The target is a Longin domain-containing protein from Eumetazoa.

Target sequence: MVLMTMIGRVIDGLPLAASMQSDQDNTTKDYQAQAKLLFRKLTDHSPARSSIETGPMMFHYIIENGVCFLTLTEKTFSKRAAFSFLEELSSEFHREFGSKVATATRPYLFIEFDTFIQKARKNYQDSRTRRNLNRLNDELQDVQRIMVQNIDDVLQRGEQLSGE

Starting minibinder sequence: QRARFPDAWEFMTASERRFFDERGSGADLRFAQELYDARGASEAELRALLERILDRVADDEDLIYYLLRFHHRLVQERRRRAAQ

Predicted complex (target, then binder):
């Protein structure tokens, strides 16, 4: 189940859009904070695609054209479905808002993208994987090569300060 | 607070109500009510009102998120009613 999606600008970590499946504070607040910290950790050297374990949940993200598309799922949710979902979000987001990303000055300026996120999410949860098999098959090898990291390792940052 | 801002409050989700309650004042809720009261204006006018409100709260990212979310839901509801 996709519980949360966040979209952020990589250069400064500015949140651009967000979509929450659950309207409960306790389920998403801690994960939302982790996602914001993650956005601030991304650099030009970060992998363009990654999966990150966080307790009973999994973050998946892609980075395209300086924008990170991050989703929170249960660990049992298909990794292939998650990355296909993120690629669909990236394609539509850049088509609609790509020219406005670099000049955005407010957080969540593109919150209206939530409408598309909710619609796309239904296709990967409510429509069953069977209807999307052909799209998923094209990405089989790429998904299996995506390394799984741990949230503590990704957010670990203090030991890289000045060694000078 | 229901008696002061009944229509905006009833339009809110549970998460939005909890957010505005936990902040402990009616001042932030008044911003949501201003947007709700303007829901009959053009989308351009409603956006302009939103921008003025956001200028007044520019350092409060959480409040910005919830006001933008609330505004987006107002626009969605207007469009849904217009499509009926």
């Amino acid at each position: 189940m996709v519980l949360m999606t966040m979209i952020g600008r990589v250069i400064d970590g500015l949140p651009l859009a967000a979509s929450m499946q659950s309207d409960q504070d306790n389920t998403t607040k801690d994960y939302q904070a982790q996602a914001k910290l993650l956005f601030r950790k991304l650099t030009d050297h970060s992998p363009a695609r990654s999966s990150i374990e966080t307790g009973p949940m999994m973050f998946h993200y892609i980075i395209e054209n300086g924008v990170c598309f991050l989703t929170l799922t249960e660990k049992t949710f298909s990794k292939r479905a998650a990355f296909s979902f993120l690629e669909e979000l990236s394609s539509e987001f850049h088509r609609e808002f790509g020219s406005k990303v670099a000049t955005a000055t407010r957080p969540y300026l593109f919150i209206e993208f939530d409408t598309f996120i909710q619609k796309a999410r239904k296709n990967y949860q409510d429509s069953r994987t069977r209807r999307n098999l052909n799209r998923l098959n094209d990405e089989l090898q790429d998904v299996q090569r995506i390394m799984v990291q741990n949230i503590d390792d990704v957010l670990q940052r203090g030991e890289q300060l000045s060694g000078e | 607070q229901r008696a002061r801002f009944p229509d905006a409050w009833e339009f809110m989700t549970a998460s939005e109500r909890r957010f505005f309650d936990e902040r402990g004042s009616g001042a932030d809720l008044r911003f949501a009510q201003e947007l709700y009261d303007a829901r009959g204006a053009s989308e351009a006018e409603l956006r302009a009102l939103l921008e003025r409100i956001l200028d007044r709260v520019a350092d409060d990212e959480d409040l910005i998120y919830y006001l933008l979310r609330f505004h987006h839901r107002l626009v969605q509801e207007r469009r849904r009613r217009a499509a009926q």

All structures and effects described here come from a prediction model rather than from measurement, and real binding may differ.

The first step introduces Ala14Pro and Leu67Phe into the binder, and the pair is predicted to stabilize the complex. Position 14, at the start of helix 2, only grazes the target's Asp23 as either residue, and position 67 in helix 5 makes no lasting contact. Nearby, the binder's Thr13 now packs on Asp23 and its Ile64 on the target's Arg106. Proline suits the start of a helix and may steady this region, although the two effects cannot be separated. This variant becomes the current lead.

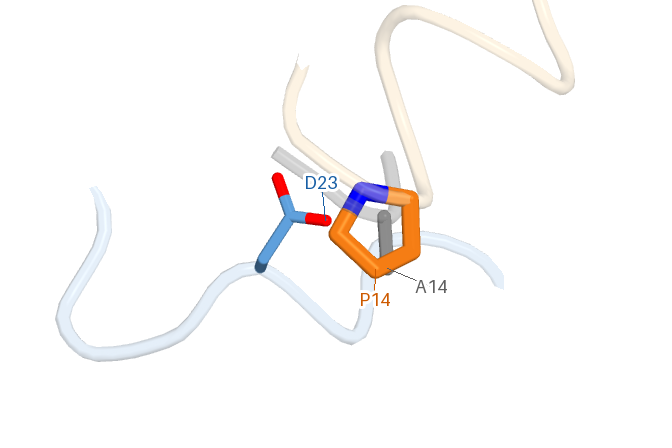
Ala14Pro beside the target's Asp23, with the old side chain in gray, the new one in orange and the target in blue. Dashes in these pictures mark polar contacts in a single prediction; the text goes by what most predictions agree on, which may be fewer bonds.

With Glu51Arg and Asp62Ser, predicted affinity decreases sharply. The binder's Glu51 in helix 4 forms a salt bridge with the target's Arg106, whereas arginine brings a like charge close to it and packs on the target's Leu109 and Ile111. In helix 5, serine gives up the salt bridge from Asp62 to the target's Lys36. The binder adopts a different pose, plausibly because both charge pairings are gone.

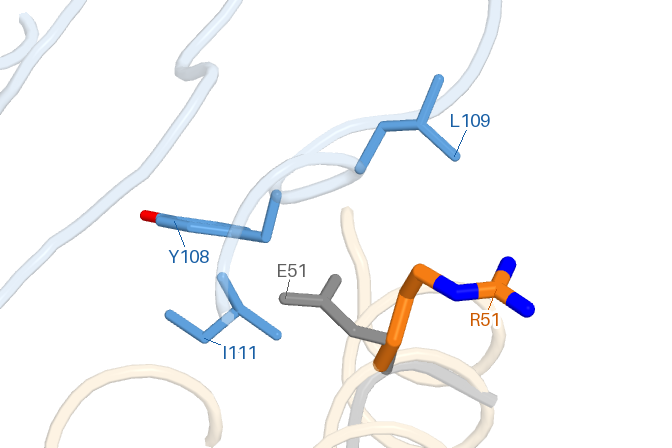
Glu51Arg near the target's Tyr108, Leu109 and Ile111, with the old binder laid onto the new pose.

Leu63Gly and Glu77Asp together are expected to enhance affinity. Both lie in helix 5, and neither position holds a steady contact with the target before or after. The binder's Arg18 even loses its salt bridge to the target's Asp25, so the contacts do not explain the gain. Both mutations join the current lead.

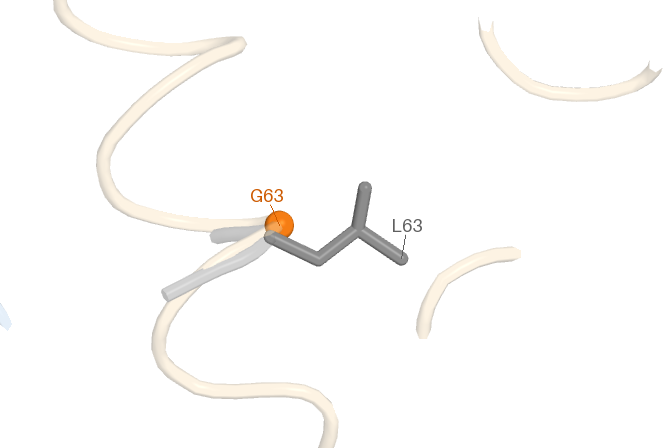
Leu63Gly, with no target residue close enough to be drawn.

A variant carrying Ala38Gly and Tyr65Phe is predicted to bind worse. Position 38 in helix 3 has no steady target contact, and in helix 5 phenylalanine packs on the target's Tyr108 and Ile111 just as tyrosine does. The cost could come from the missing hydroxyl or from glycine loosening helix 3, but the contacts show no cause.

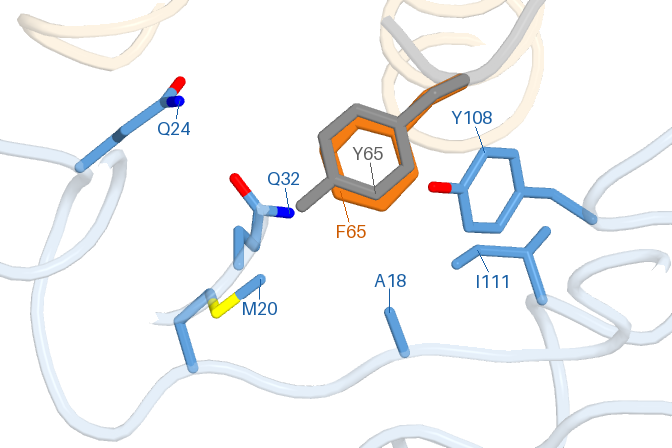
Tyr65Phe among the target's Ala18, Met20, Gln32, Tyr108 and Ile111.

The next step, Ser15Asn with Leu54Met, is predicted to destabilize the complex. The binder's Ser15 in helix 2 hydrogen-bonds to the target's Asp23 through both backbone and side chain. Asparagine bonds instead to the backbone of Asp23 and Asp25, while methionine in helix 4 keeps leucine's packing on the target's Arg106. The binder also loses the hydrogen bond from Thr13 to Asp23 and the packing of Leu68 on the target's Ile111. A small hydroxyl side chain may fit this aspartate better.

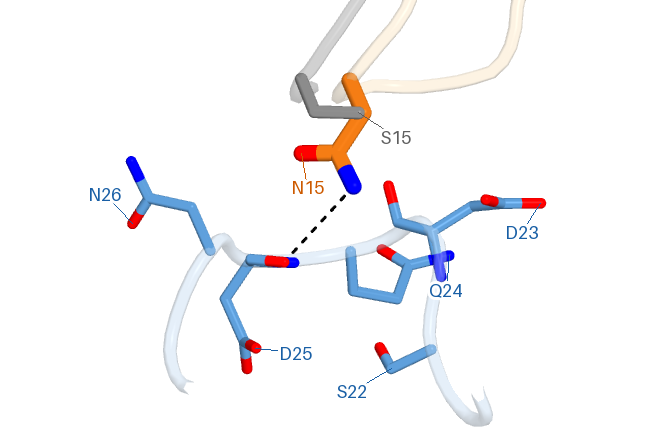
Ser15Asn alongside the target's residues Ser22 to Asn26.

Pairing Glu51Asp with Tyr65Phe gives what is expected to be a weaker binder. The shorter acid still forms a salt bridge with the target's Arg106, and phenylalanine again packs on Tyr108 and Ile111. Two setbacks sharing Tyr65Phe suggest that the hydroxyl is useful, although that mutation is accompanied by another each time.

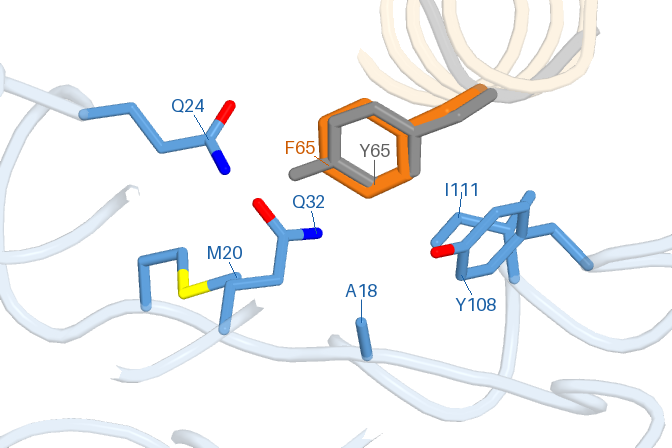
Tyr65Phe with the target's Tyr108, Ile111 and surrounding residues.

Predicted affinity increases with Asp7Asn, Leu68Ser and Gln76Leu. The binder's Leu68 in helix 5 packs on the target's Tyr108 and Ile111, and serine keeps only the Ile111 contact. Position 7 in helix 1 makes no steady contact, and position 76 in helix 5 merely brushes the target's Thr115 in both forms. The binder's Arg47 no longer sits close to the target's Arg106, which may relieve repulsion, though no single mutation can be credited. All three are carried into the current lead.

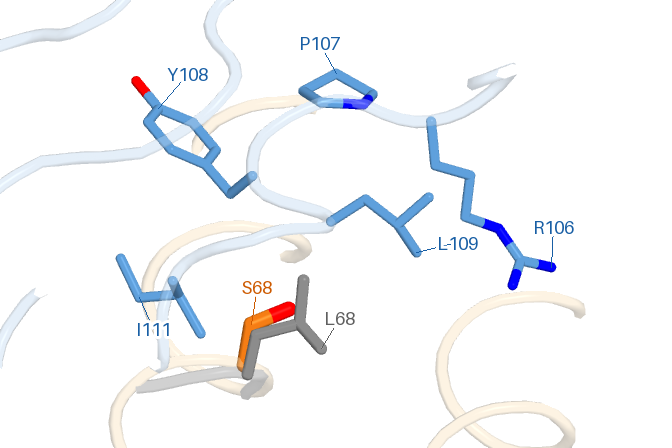
Leu68Ser facing the target's Arg106 to Leu109 and Ile111.

Ser15Tyr, Arg47Leu and Glu61Asp are expected to reduce affinity greatly. Tyrosine packs on the target's Ser22 and Asp23 and bonds to the Asp23 backbone in place of serine's hydrogen bonds. Position 47 in helix 4 remains peripheral. In helix 5, aspartate keeps the salt bridge to the target's Lys36 but loses glutamate's packing on Pro15 and Pro107. The pose shifts, and although the binder's Tyr65 gains contact with the target's Ala18 and Met20, its Glu51 and Arg69 lose their salt bridges to Arg106 and Asp23, respectively.

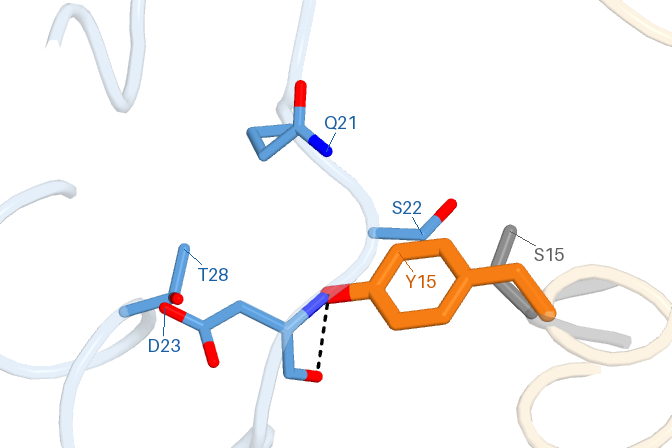
Ser15Tyr near the target's Gln21, Ser22, Asp23 and Thr28, with the old binder laid onto the new pose.

The binder is predicted to bind worse with Pro14Ser and Glu61Gln. Serine adds a backbone hydrogen bond to the target's Asp23, which proline cannot donate. Glutamine preserves the packing on the target's Pro15 and Pro107 but, being neutral, forms no salt bridge with Lys36. The new bond apparently fails to offset the loss of that charge, of proline's rigidity, or of both.

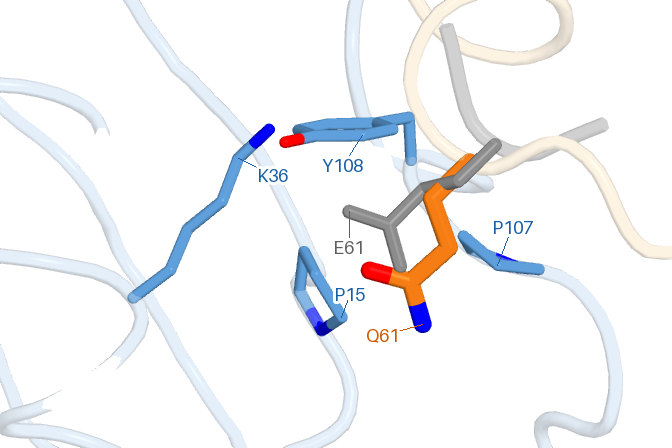
Glu61Gln with the target's Pro15, Lys36, Pro107 and Tyr108.

Combining Thr13Ala, Leu54Asp and Glu61Lys is predicted to destabilize the complex severely. Alanine removes the hydrogen bond from the binder's loop to the target's Asp23. Aspartate loses leucine's contact with the target's Arg106 despite its complementary charge, and the salt bridge from the binder's Glu51 goes too. Lysine at 61 abandons the target's Pro15, Pro107 and Lys36, the last of which would be expected to repel it.

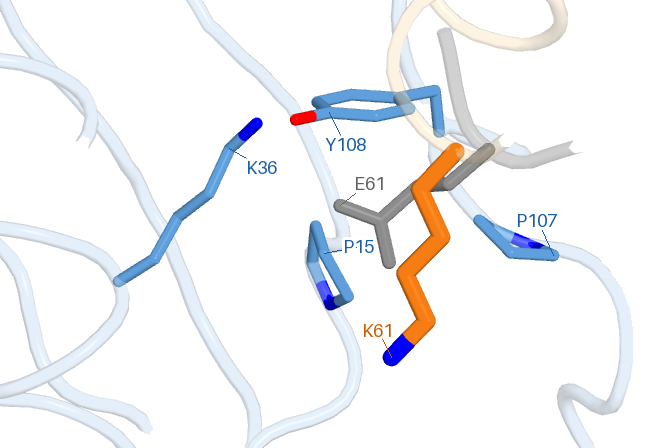
Glu61Lys with the target's Pro15, Lys36, Pro107 and Tyr108.

Arg18Gln with Tyr65Lys is expected to yield a much weaker binder. Arg18 in helix 2 has only a glancing contact with the target's Gln24 to lose. Lysine at 65 packs on the target's Met20 and Tyr108 but leaves Ile111, and a charged chain probably suits this nonpolar patch poorly. The target's Asp23 also loses its hydrogen bonds to the binder's Ser15 and its salt bridge to Arg69.

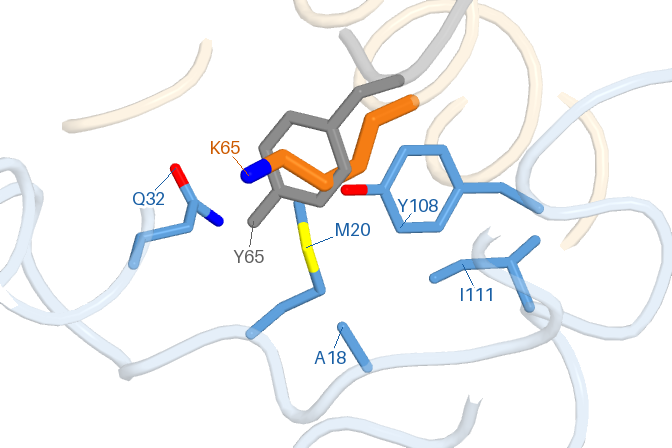
Tyr65Lys among the target's Ala18, Met20, Gln32, Tyr108 and Ile111.

Predicted affinity decreases steeply with Glu16Arg and Asp55Glu. The binder's Asp55 in helix 4 forms a salt bridge with the target's Arg106 that the longer glutamate does not, and the binder's Arg47 again approaches that like charge. Position 16 in helix 2 makes no steady contact, yet its neighbours Thr13 and Ser15 lose their hydrogen bonds to the target's Asp23, which suggests an indirect effect.

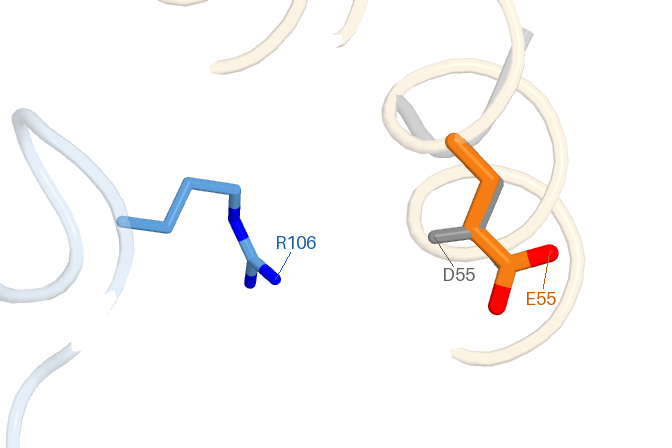
Asp55Glu beside the target's Arg106.

Glu61Phe and Tyr65Ile are expected to reduce affinity. In a different pose, phenylalanine packs on the target's Met4, Met6, Ala18, Met20 and Gln32, and isoleucine on Ala18, Ser19 and Met20. This new, largely nonpolar contact seems a poor exchange for glutamate's salt bridge to Lys36 and tyrosine's packing on Tyr108 and Ile111.

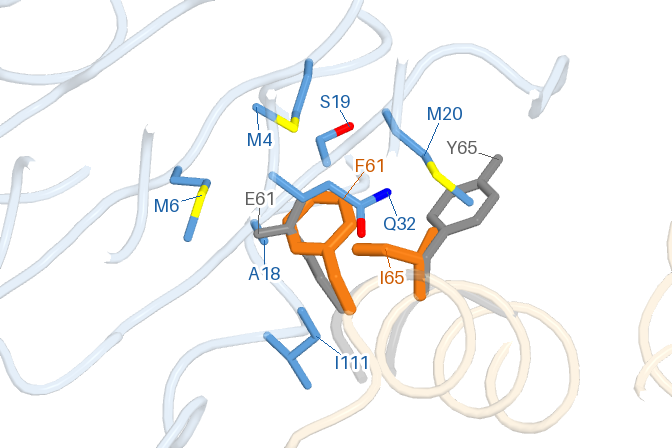
Glu61Phe and Tyr65Ile near the target's Met4, Met6, Ala18, Met20 and Gln32, with the old binder laid onto the new pose.

With Thr13Arg and Leu54Phe, the design is predicted to bind worse. Arginine might be expected to pair with the target's Asp23, but it only packs there, and threonine's hydrogen bond is lost. Phenylalanine rests on the target's Arg106 as leucine does. The missing hydrogen bond is the more visible explanation, though either mutation could contribute.

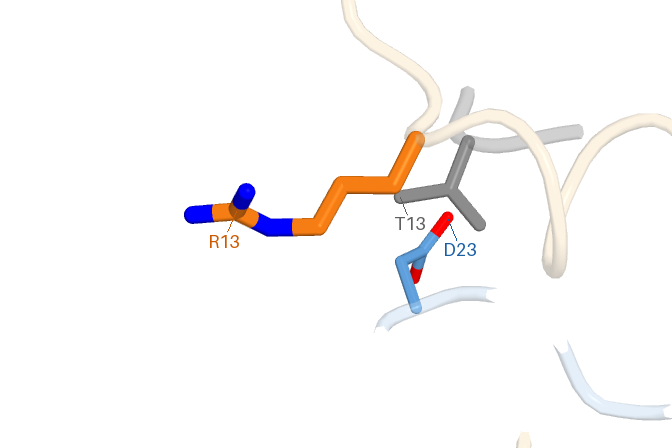
Thr13Arg beside the target's Asp23.

Arg47Trp and Ile64Phe leave predicted affinity essentially unchanged. Tryptophan packs on the target's Leu109, which arginine hardly reaches, and phenylalanine in helix 5 keeps isoleucine's contact with the target's Pro107. The binder's Ser15 gains a bond to the target's Asp23 backbone, while its Asp55 loses the salt bridge to Arg106. These changes may cancel, and the current lead is retained.

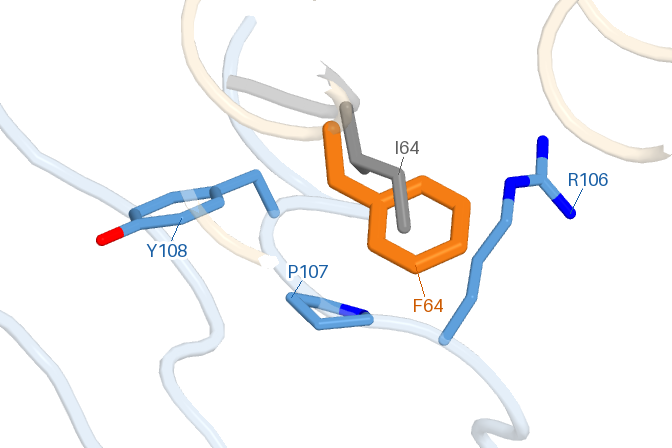
Ile64Phe against the target's Arg106, Pro107 and Tyr108.

Asp55Gly together with Arg69Pro is predicted to destabilize the complex greatly. The original residues form salt bridges with the target's Arg106 and Asp23, respectively, which neither replacement can make, and proline is likely to distort helix 5. The variant cannot be placed reliably on the target, so its contacts are unknown.

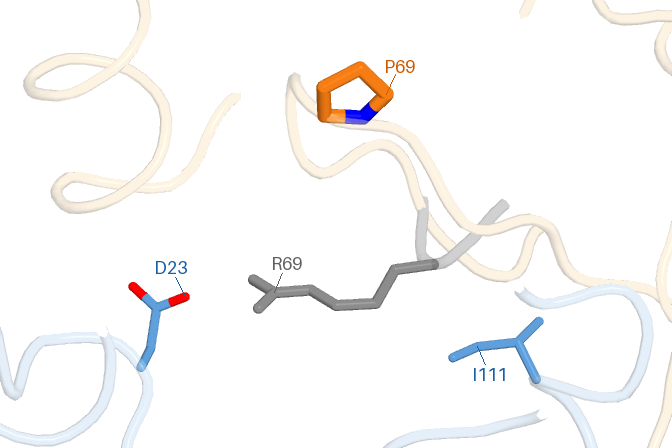
Arg69Pro near the target's Asp23 and Ile111, with the variant laid onto the earlier design's pose.

Glu16Gln and Glu61Gln are expected to make a far weaker binder. Glutamine at 61 retains the target's Pro107 but loses Pro15 and the Lys36 salt bridge. The binder's Arg69 trades its salt bridge to the target's Asp23 for packing on Ile111. The drop exceeds that of the earlier Glu61Gln variant, hinting that Glu16 matters without any steady contact of its own.

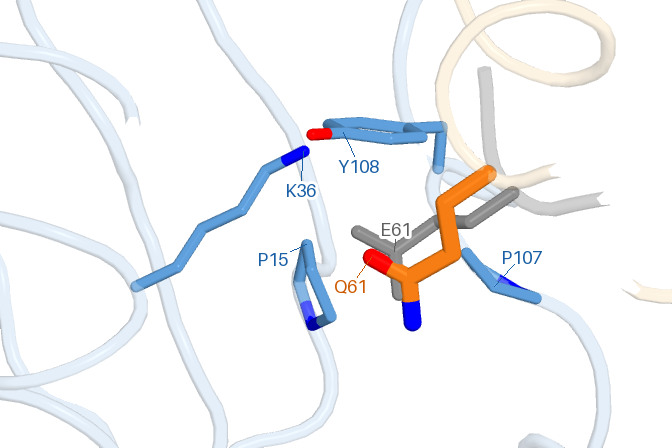
Glu61Gln near the target's Pro15, Lys36, Pro107 and Tyr108.

With Glu16Leu and Tyr65Glu, predicted affinity decreases markedly. Position 16 still makes no steady contact. Glutamate at 65 hydrogen-bonds to the target's Gln32 and packs on Tyr108 but, like lysine, loses Ile111. The binder's Arg18 and Arg69 gain hydrogen bonds to the target's backbone, yet Arg69 again gives up its salt bridge to Asp23. Either charge seems ill suited to position 65.

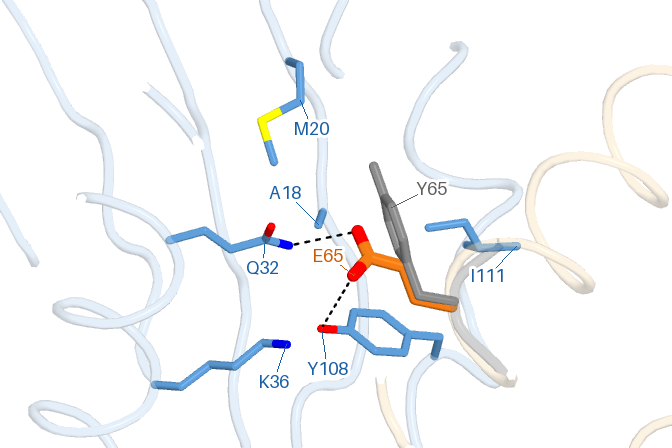
Tyr65Glu among the target's Ala18, Met20, Gln32, Lys36, Tyr108 and Ile111.

The best design overall is the lead from the seventh step, carrying Asp7Asn, Ala14Pro, Leu63Gly, Leu67Phe, Leu68Ser, Gln76Leu and Glu77Asp. It is predicted to bind far better than the starting design, and its interface is modelled with confidence.

Final sequence: QRARFPNAWEFMTPSERRFFDERGSGADLRFAQELYDARGASEAELRALLERILDRVADDEDGIYYFSRFHHRLVLDRRRRAAQ

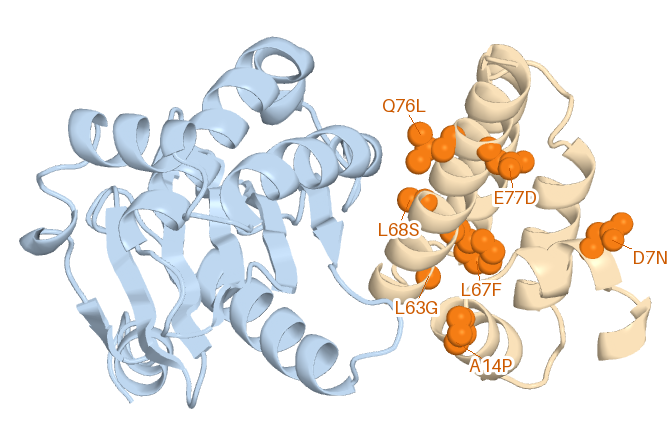
The final complex, with the target in pale blue, the binder in pale orange and side chains that differ from the start as orange spheres.

Against this target, the predictions favor a nonpolar core flanked by matched charges. The binder's Tyr65 covers the target's Tyr108 and Ile111, supported by Ile64 on Pro107, a small Ser68 on Ile111, and His72, which packs on Glu112 and hydrogen-bonds to Thr115. The target's Lys36 calls for acids at binder positions 61 and 62, with glutamate at 61 also reaching Pro15 and Pro107. Its Arg106 is best met by Glu51 and Asp55, with Leu54 packing alongside, and its Asp23 by the small hydroxyl residues Thr13 and Ser15 and the positive Arg69.

The predictions disfavor neutralizing, reversing or resizing those acids, placing positive charge near the target's Arg106, adding bulk at binder positions 13 or 15, putting proline at 69, and replacing Tyr65, especially with a charged residue. Glu16 also appears worth keeping. These preferences are inferred from combined mutations, and the predicted gains all come from changes at the margins of the interface or away from it, with the main contacts left in place.